# A nanobody against a Schistosoma ADF-H domain

The surface this nanobody covers on its target, an ADF-H domain-containing protein from Schistosoma, combines a helical face, the end of a strand and neighbouring loops. Hydrophobic side chains lie there among acidic and basic ones.

Target sequence: MDSGIRCQQSCIEAFEALKIHKHQRYLLFRICNKKEIEFLAGGDRKKNYDDLKNELIKAAMEGDGRYAVYDYETEGQAATLIFILWVPSSLDPKVKLLYAASKEAFKAKLDGVKHEVQINDVDEIDEQEIYRKVHKLS

Starting nanobody: EVQLVESGGGLVQPGGSLRLSCAASDYISSFNYMGWYRQAPGKGREFVAAIRSDGNTIYADSVKGRFTISRDNSKNTVYLQMNSLRAEDTAVYYCAALRGRGSVSIYWGQGTQVTVSS

In silico complex, binder last:
């Protein structure tokens, strides 16, 4: 599926800053003008997954999805970058499709992402549910 | 059908206080997220404050320290106490709620006008 979507330079800059400099705990991106992915905001290192959850819920309230990158830390393991596709079930089907169709092209610009999860409901924005999805390979 | 009905809006002087109420037609404990958005003329709707089912509260930076969200389960109502009001707080205030159980359902009230003017 080809969305024709473009990634703004700010997205690449934000991702590299998180990956290399570790200034942010998470990044939020959205699709704007149906043609561009933009960097919306980041959470500093004091933020946690519950803070990200609040941002995802706010996106749903606005009738939108998100791409997110979360620097996930597991006890006894090195931190790992999680790509999150947030497409709440309440979205207009055209919006859901746009996020789904643009995902692979966007991820290709984010070198070093280890895991991807898709989340469609609020109860899936539980850190334990993310843990289970990330580790279900075993 | 869930309905949210706002009340308590009005005209108030700068520095004044106002309390908004949102009465729900369903138990407010059934919502994962309930709160307030506002929309000034010519602007998009913006987040103001919310309370989660676990009691955790969230505020926009522009209202922290001035606004307080709370709830009263016995009255099935969520409140927004607005203190130290400023002209930039002038907007239509909307109650909003979200419930997720296998799917996400979102509910909006009709809005109540708040005008801060001398």
């Amino acid at each position: 599926m080809d969305s024709g979507i473009r990634c703004q330079q700010s997205c690449i800059e934000a991702f590299e800053a998180l990956k290399i400099h570790k200034h942010q705990r998470y990044l939020l991106f959205r699709i704007c003008n149906k043609k561009e992915i933009e960097f919306l905001a980041g959470g500093d290192r004091k933020k946690n997954y519950d803070d990200l959850k609040n941002e995802l819920i706010k996106a749903a309230m606005e009738g939108d999805g998100r791409y997110a990158v979360y620097d996930y830390e597991t006890e006894g393991q090195a931190a790992t970058l999680i790509f999150i596709l947030w497409v709440p079930s309440s979205l207009d089907p055209k919006v859901k499709l746009l996020y789904a169709a643009s995902k692979e092209a966007f991820k290709a610009k984010l070198d070093g992402v280890k895991h991807e999860v898709q989340i469609n409901d609020v109860d899936e924005i539980d850190e334990q549910e993310i843990y289970r999805k990330v580790h279900k390979l075993s | 059908e869930v309905q949210l009905v706002e009340s308590g809006g009005g005209l108030v002087q700068p520095g004044g206080s106002l309390r908004l109420s949102c009465a729900a037609s369903d138990y407010i404990s059934s919502f994962n997220y309930m709160g307030w958005y506002r929309q000034a003329p010519g602007k998009g709707r913006e987040f103001v404050a919310a309370i989660r089912s676990d009691g955790n509260t969230i505020y926009a930076d522009s209202v922290k320290g001035r606004f307080t969200i709370s709830r009263d389960n016995s009255k099935n109502t969520v409140y927004l106490q607005m203190n130290s009001l400023r002209a930039e707080d002038t907007a239509v205030y909307y109650c909003a709620a979200l419930r997720g159980r296998g799917s996400v359902s979102i509910y909006w009230g009709q809005g109540t006008q708040v005008t801060v003017s001398s």

Every structure and every change in binding described here is computed, not measured. Numbering runs sequentially along each chain and follows no antibody scheme.

At the start, the binder's CDR2 meets target D50 and N54, while CDR1, CDR3 and the framework gather around target M61. CDR3 also reaches the target loops carrying S89 and D121. Each trial makes its replacements in the running best.

## CDR1 and CDR3 across the helix and loops

Q: After Y to V at position 33 and V to I at position 104, does the binder bind the target more or less avidly?

A: More avidly, the prediction says. In CDR1, Y33 lies against target I57 and M61, whereas the smaller valine keeps only I57. In CDR3, I104 retains valine's contacts with target P88, S90 and D121 and its backbone hydrogen bond to S89, and extends to W86 and V122. Binder Y37 now touches and hydrogen-bonds to target E62, though binder G102 loses its bond to D121 and binder W108 leaves M61. Fuller hydrophobic packing may help, but neither replacement can be credited alone. Both are carried forward.

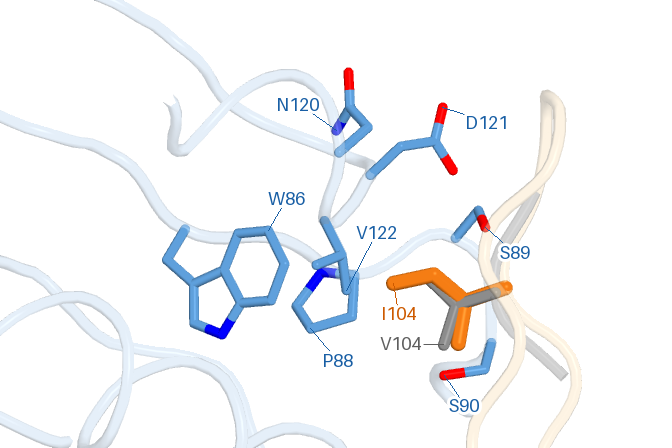
V to I at position 104, with the old side chain gray, the new one orange, and target residues including W86, P88, S89 and V122 blue. Throughout, dashed lines are the polar contacts of just the one model drawn; the description keeps to bonds found in a majority of the models.

Q: Would the variant with S to G at position 103 outcompete the running best for the target?

A: Plausibly not; they are predicted to be evenly matched. S103 in CDR3 makes a backbone hydrogen bond to target D121, while glycine only grazes S89 and D121. A new bond from binder N56 to target D50 might compensate. The running best keeps serine.

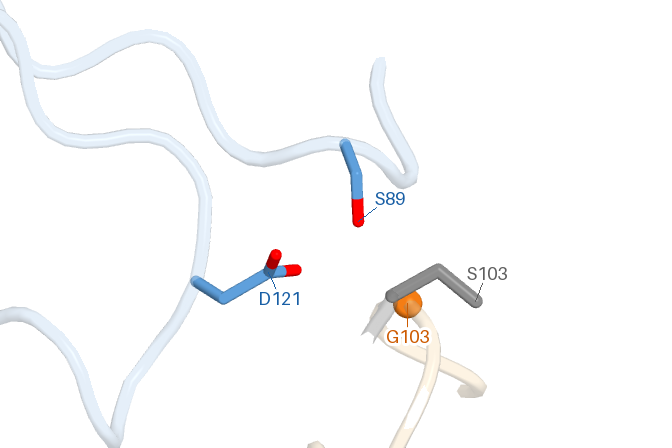
S to G at position 103, with target S89 and D121.

## CDR2 beside the helix

Q: True or false: with I to Y at position 58, the binder no longer binds the target as well as the running best.

A: True; its predicted binding is far weaker. Binder I58 rests against target N54. With tyrosine, the nanobody adopts a different pose, and the ring lies by target E62 and G63. The bulkier side chain may not fit the original arrangement. Isoleucine stays.

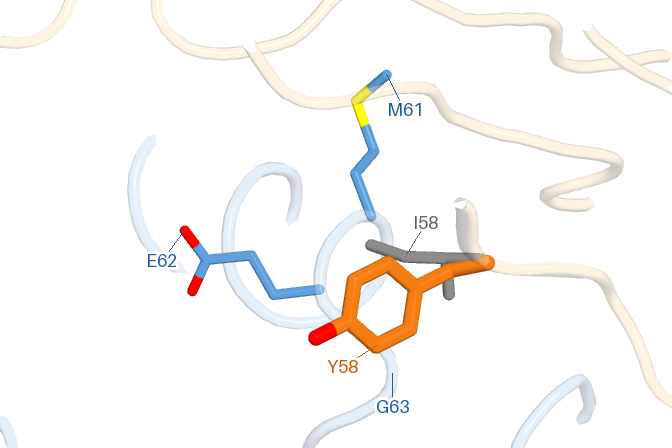
I to Y at position 58, with the old binder laid onto the new pose and target M61, E62 and G63 drawn.

Q: Relative to the running best, is the variant with N to Y at position 56 a tighter or a looser binder?

A: Much looser, as modelled. Binder N56 only brushes target D50, and tyrosine finds no lasting partner on the target. So small a change in contacts does not explain so large a drop. Asparagine is retained.

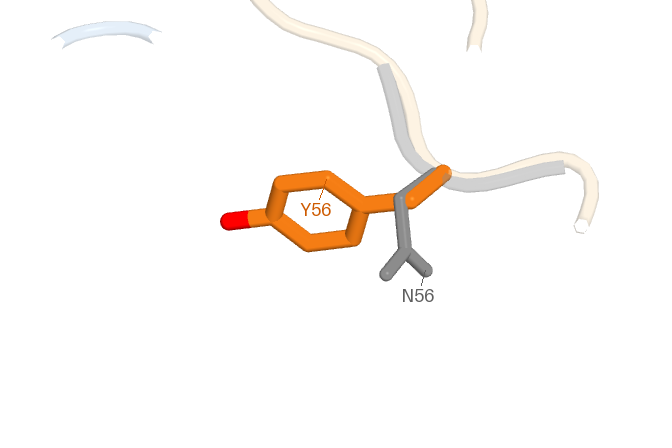
N to Y at position 56, with the old binder laid onto the new pose and no target residue close enough to draw.

## CDR3 and CDR2 on either side of the site

Q: After N to S at position 56 and I to S at position 104, does the binder bind more or less avidly?

A: Far less avidly, by prediction. S56 gives up the faint contact with target D50. S104 merely skims target S90, losing isoleucine's packing from W86 to V122 and the backbone bond to S89. Binder N32 gains a hydrogen bond to target D123, and binder V33 and R52 reach M61 and K53, respectively. Lost hydrophobic bulk at 104 is a plausible cause, but position 56 has also proved sensitive. Neither replacement is kept.

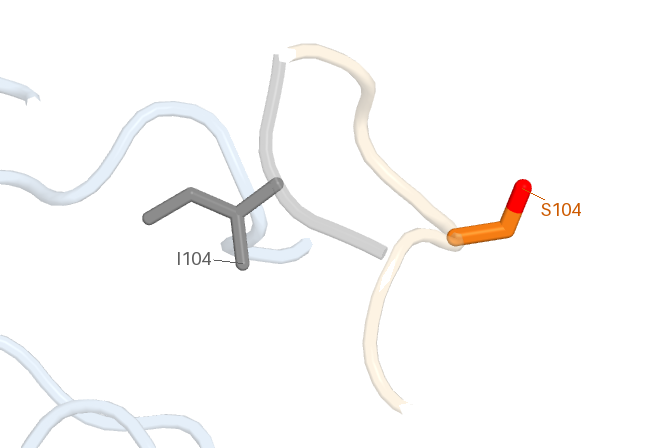
I to S at position 104, with the old binder laid onto the new pose and no target residue close enough to draw.

Q: Would the variant with I to H at position 106 outcompete the running best?

A: No, it is expected to lose by a wide margin. I106 in CDR3 sits loosely by target A60, M61 and S90. Histidine hydrogen-bonds to S90 and the backbone of A60, and some neighbouring contacts form, while binder I104 loses target W86. The new bonds may not repay the cost of placing a polar ring beside a hydrophobic patch. Histidine is dropped.

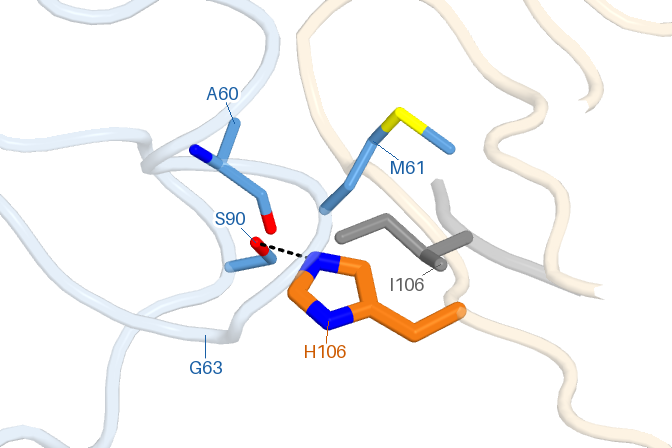
I to H at position 106, with target A60, M61, G63 and S90.

Q: True or false: with G to I at position 102, the binder no longer matches the running best in binding.

A: True; computed binding falls sharply. G102 in CDR3 lightly touches target D121. With isoleucine the pose shifts, and this position makes a backbone hydrogen bond to target K47. Binder V33, F47 and A50 gain contact with M61, but Y37 loses target E62 and I104 loses W86. The loop may need glycine's small size or backbone freedom, and glycine remains.

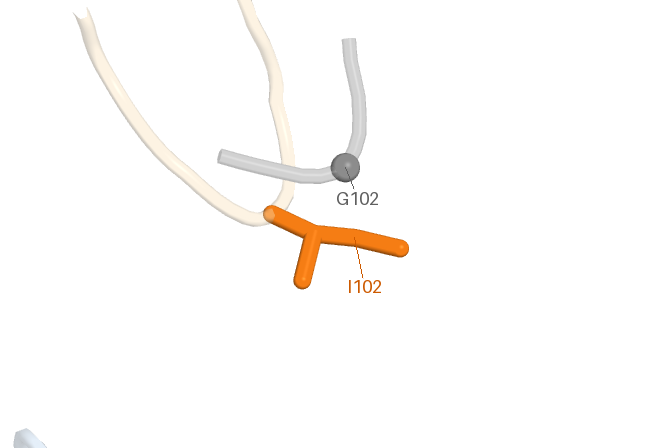
G to I at position 102, with the old binder laid onto the new pose and no target residue close enough to draw.

Q: Compared with the running best, is the variant with R to S at position 52 tighter or looser?

A: Far looser, in the prediction. R52 in CDR2 forms a salt bridge with target D50 and a hydrogen bond to N54, despite the like charge of target K53 nearby. With serine, the nanobody cannot be placed reliably, so its contacts are uncertain. Arginine's reach and charge probably anchor this end of the interface, and it stays.

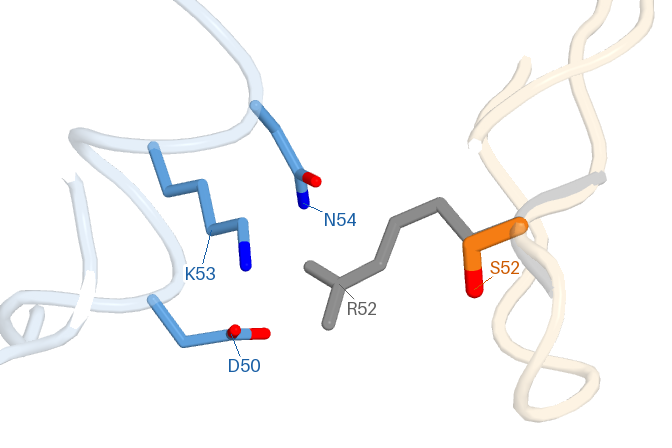
R to S at position 52, with the variant laid onto the earlier design's pose and target D50, K53 and N54 drawn.

## CDR3 between M61 and the loops

Q: After I to V at position 106, does the binder hold the target more or less avidly?

A: More avidly, according to the model. Isoleucine only skirts target A60, M61 and S90, but valine settles against M61, and binder L98 gains contact with A60. A shorter hydrophobic side chain may let CDR3 sit more snugly on the helix. V106 joins the running best.

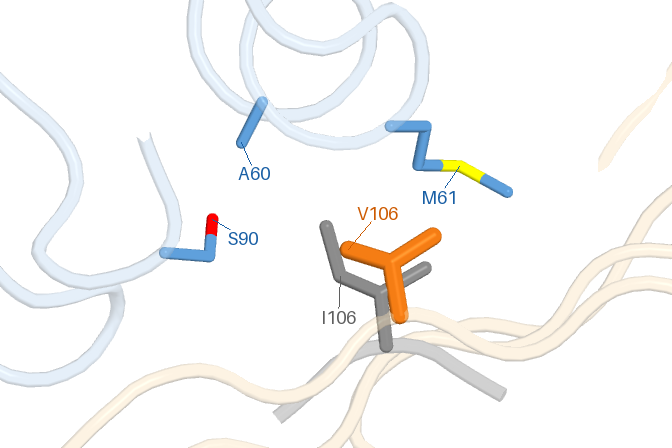
I to V at position 106, with target A60, M61 and S90.

Q: Would the variant with I to Y at position 104 outcompete the running best?

A: No, it is predicted to fall far behind. Tyrosine touches target S89, S90 and D121 and hydrogen-bonds to D121, but loses W86, P88, V122 and the backbone bond to S89. Binder N32 gains D123 and V33 gains M61, while L98 leaves A60. This hollow seems to suit an aliphatic side chain better than a large ring with a polar tip. I104 stays.

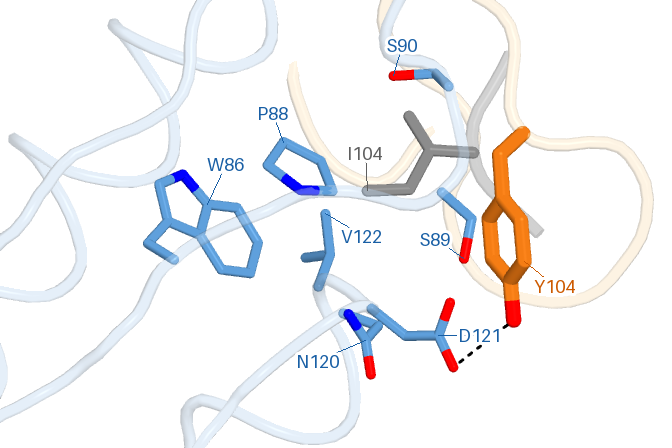
I to Y at position 104, with target residues including W86, P88, S89, D121 and V122.

## CDR1 and CDR3 around I57, M61 and V122

Q: True or false: with N to Y at position 32, the binder no longer binds as well as the running best.

A: False; it is now predicted to bind better. N32 in CDR1 contacts target V122, and tyrosine keeps that contact while reaching I57 too. The ring probably covers hydrophobic surface that asparagine leaves open. Y32 is carried forward.

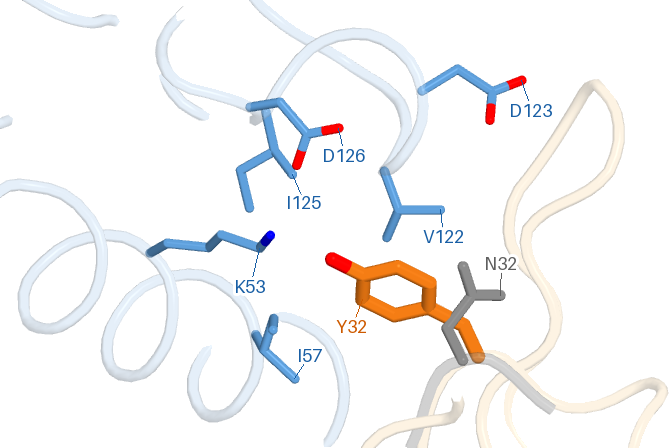
N to Y at position 32, with target residues including K53, I57, V122 and I125.

Q: Against the running best, is the variant with G to S at position 100 tighter or looser?

A: Neither; predicted affinity is about the same. G100 in CDR3 grazes target D121, V122 and D123. Serine adds a hydrogen bond to D121, while binder I104 loses W86. These changes may cancel, or both may matter little. Glycine is kept.

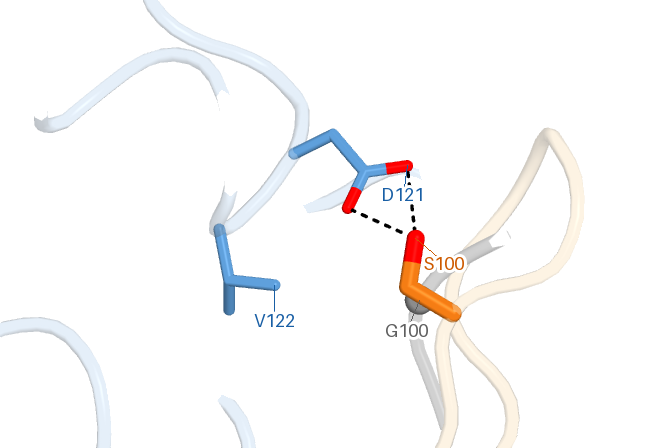
G to S at position 100, with target D121 and V122.

Q: After A to S at position 96, does the binder bind more or less avidly?

A: Apparently neither; modelled binding looks unchanged. At the base of CDR3, alanine and serine both make only glancing contact with target M61, so the hydroxyl seems to add little. A96 remains.

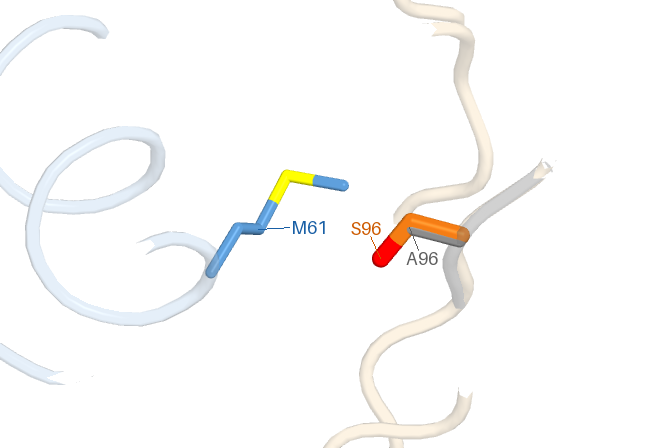
A to S at position 96, with target M61.

Q: Would the variant with Y to A at position 32 and V to L at position 106 outcompete the running best?

A: No, its predicted binding is much weaker. A32 keeps target V122 but loses I57. L106 still meets M61, yet binder L98 loses A60 and M61, and I104 loses W86. In CDR2, R52 gains contact with target K53 and I57, and N56 bonds to D50. Removing the ring and lengthening residue 106 could each hurt, and their effects cannot be separated here. Neither is adopted.

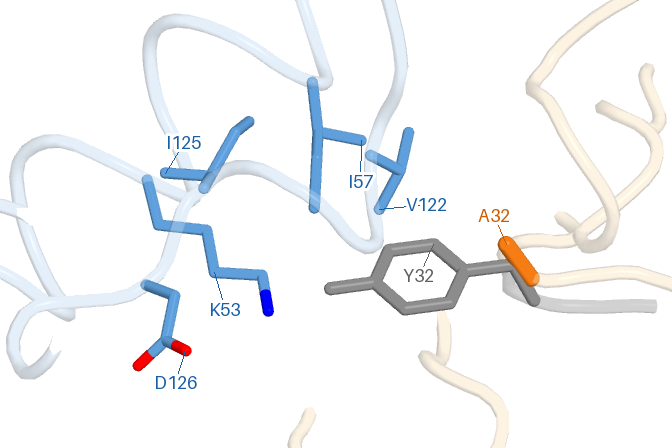
Y to A at position 32, with target residues including K53, I57, V122 and I125.

Q: True or false: with I to L at position 104, the binder no longer binds as well as the running best.

A: False; it is expected to bind about as well. Leucine preserves the contacts with target P88, S90 and D121 and the backbone bond to S89, exchanging W86 for V122. Similar aliphatic bulk appears to suffice, even without W86. The running best keeps isoleucine.

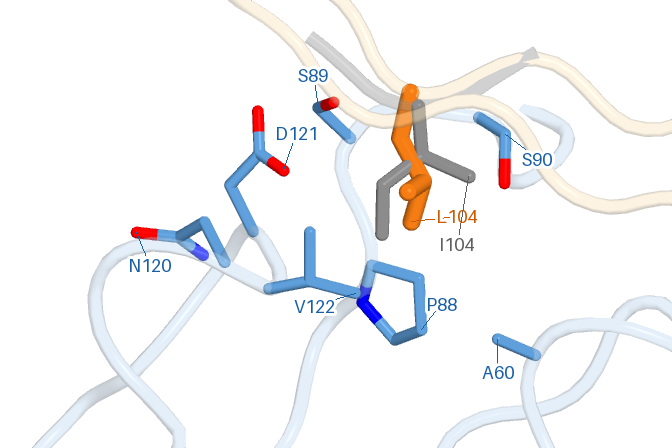
I to L at position 104, with target residues including P88, S89, S90, D121 and V122.

## The whole interface

The best design overall carries Y32, V33, I104 and V106. It is predicted to bind far better than the starting nanobody, and its interface is modelled with confidence.

Final nanobody: EVQLVESGGGLVQPGGSLRLSCAASDYISSFYVMGWYRQAPGKGREFVAAIRSDGNTIYADSVKGRFTISRDNSKNTVYLQMNSLRAEDTAVYYCAALRGRGSISVYWGQGTQVTVSS

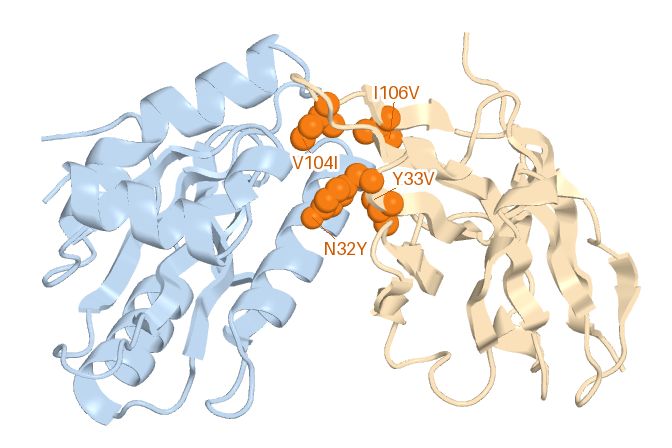
The whole final complex, with the target pale blue, the binder pale orange and side chains that differ from the start as orange spheres.

The predictions favor a hydrophobic centre with polar anchors around it. Binder Y32 supplies a ring spanning target I57 and V122, with V33 also on I57. Compact V106 and neighbouring L98 cover the patch at target A60 and M61. Position 104 favors isoleucine or leucine against target P88, S90 and D121, with its backbone bonded to S89.

At the edges, the predictions favor long, positive R52 for target D50 and N54, alongside binder N56 and I58. Glycine suits position 102, where the CDR3 backbone approaches target D121. Framework Y37 and F47, never varied here, meet target K58, with Y37 also reaching M61 and E62.

The replacements to avoid, on these predictions, are tyrosine at binder positions 56, 58 or 104, histidine at 106, isoleucine at 102 and serine at 52. Swaps between small residues at 96, 100 and 103 change little. An extra hydrogen bond does not by itself improve predicted binding here, and side-chain fit appears to matter more.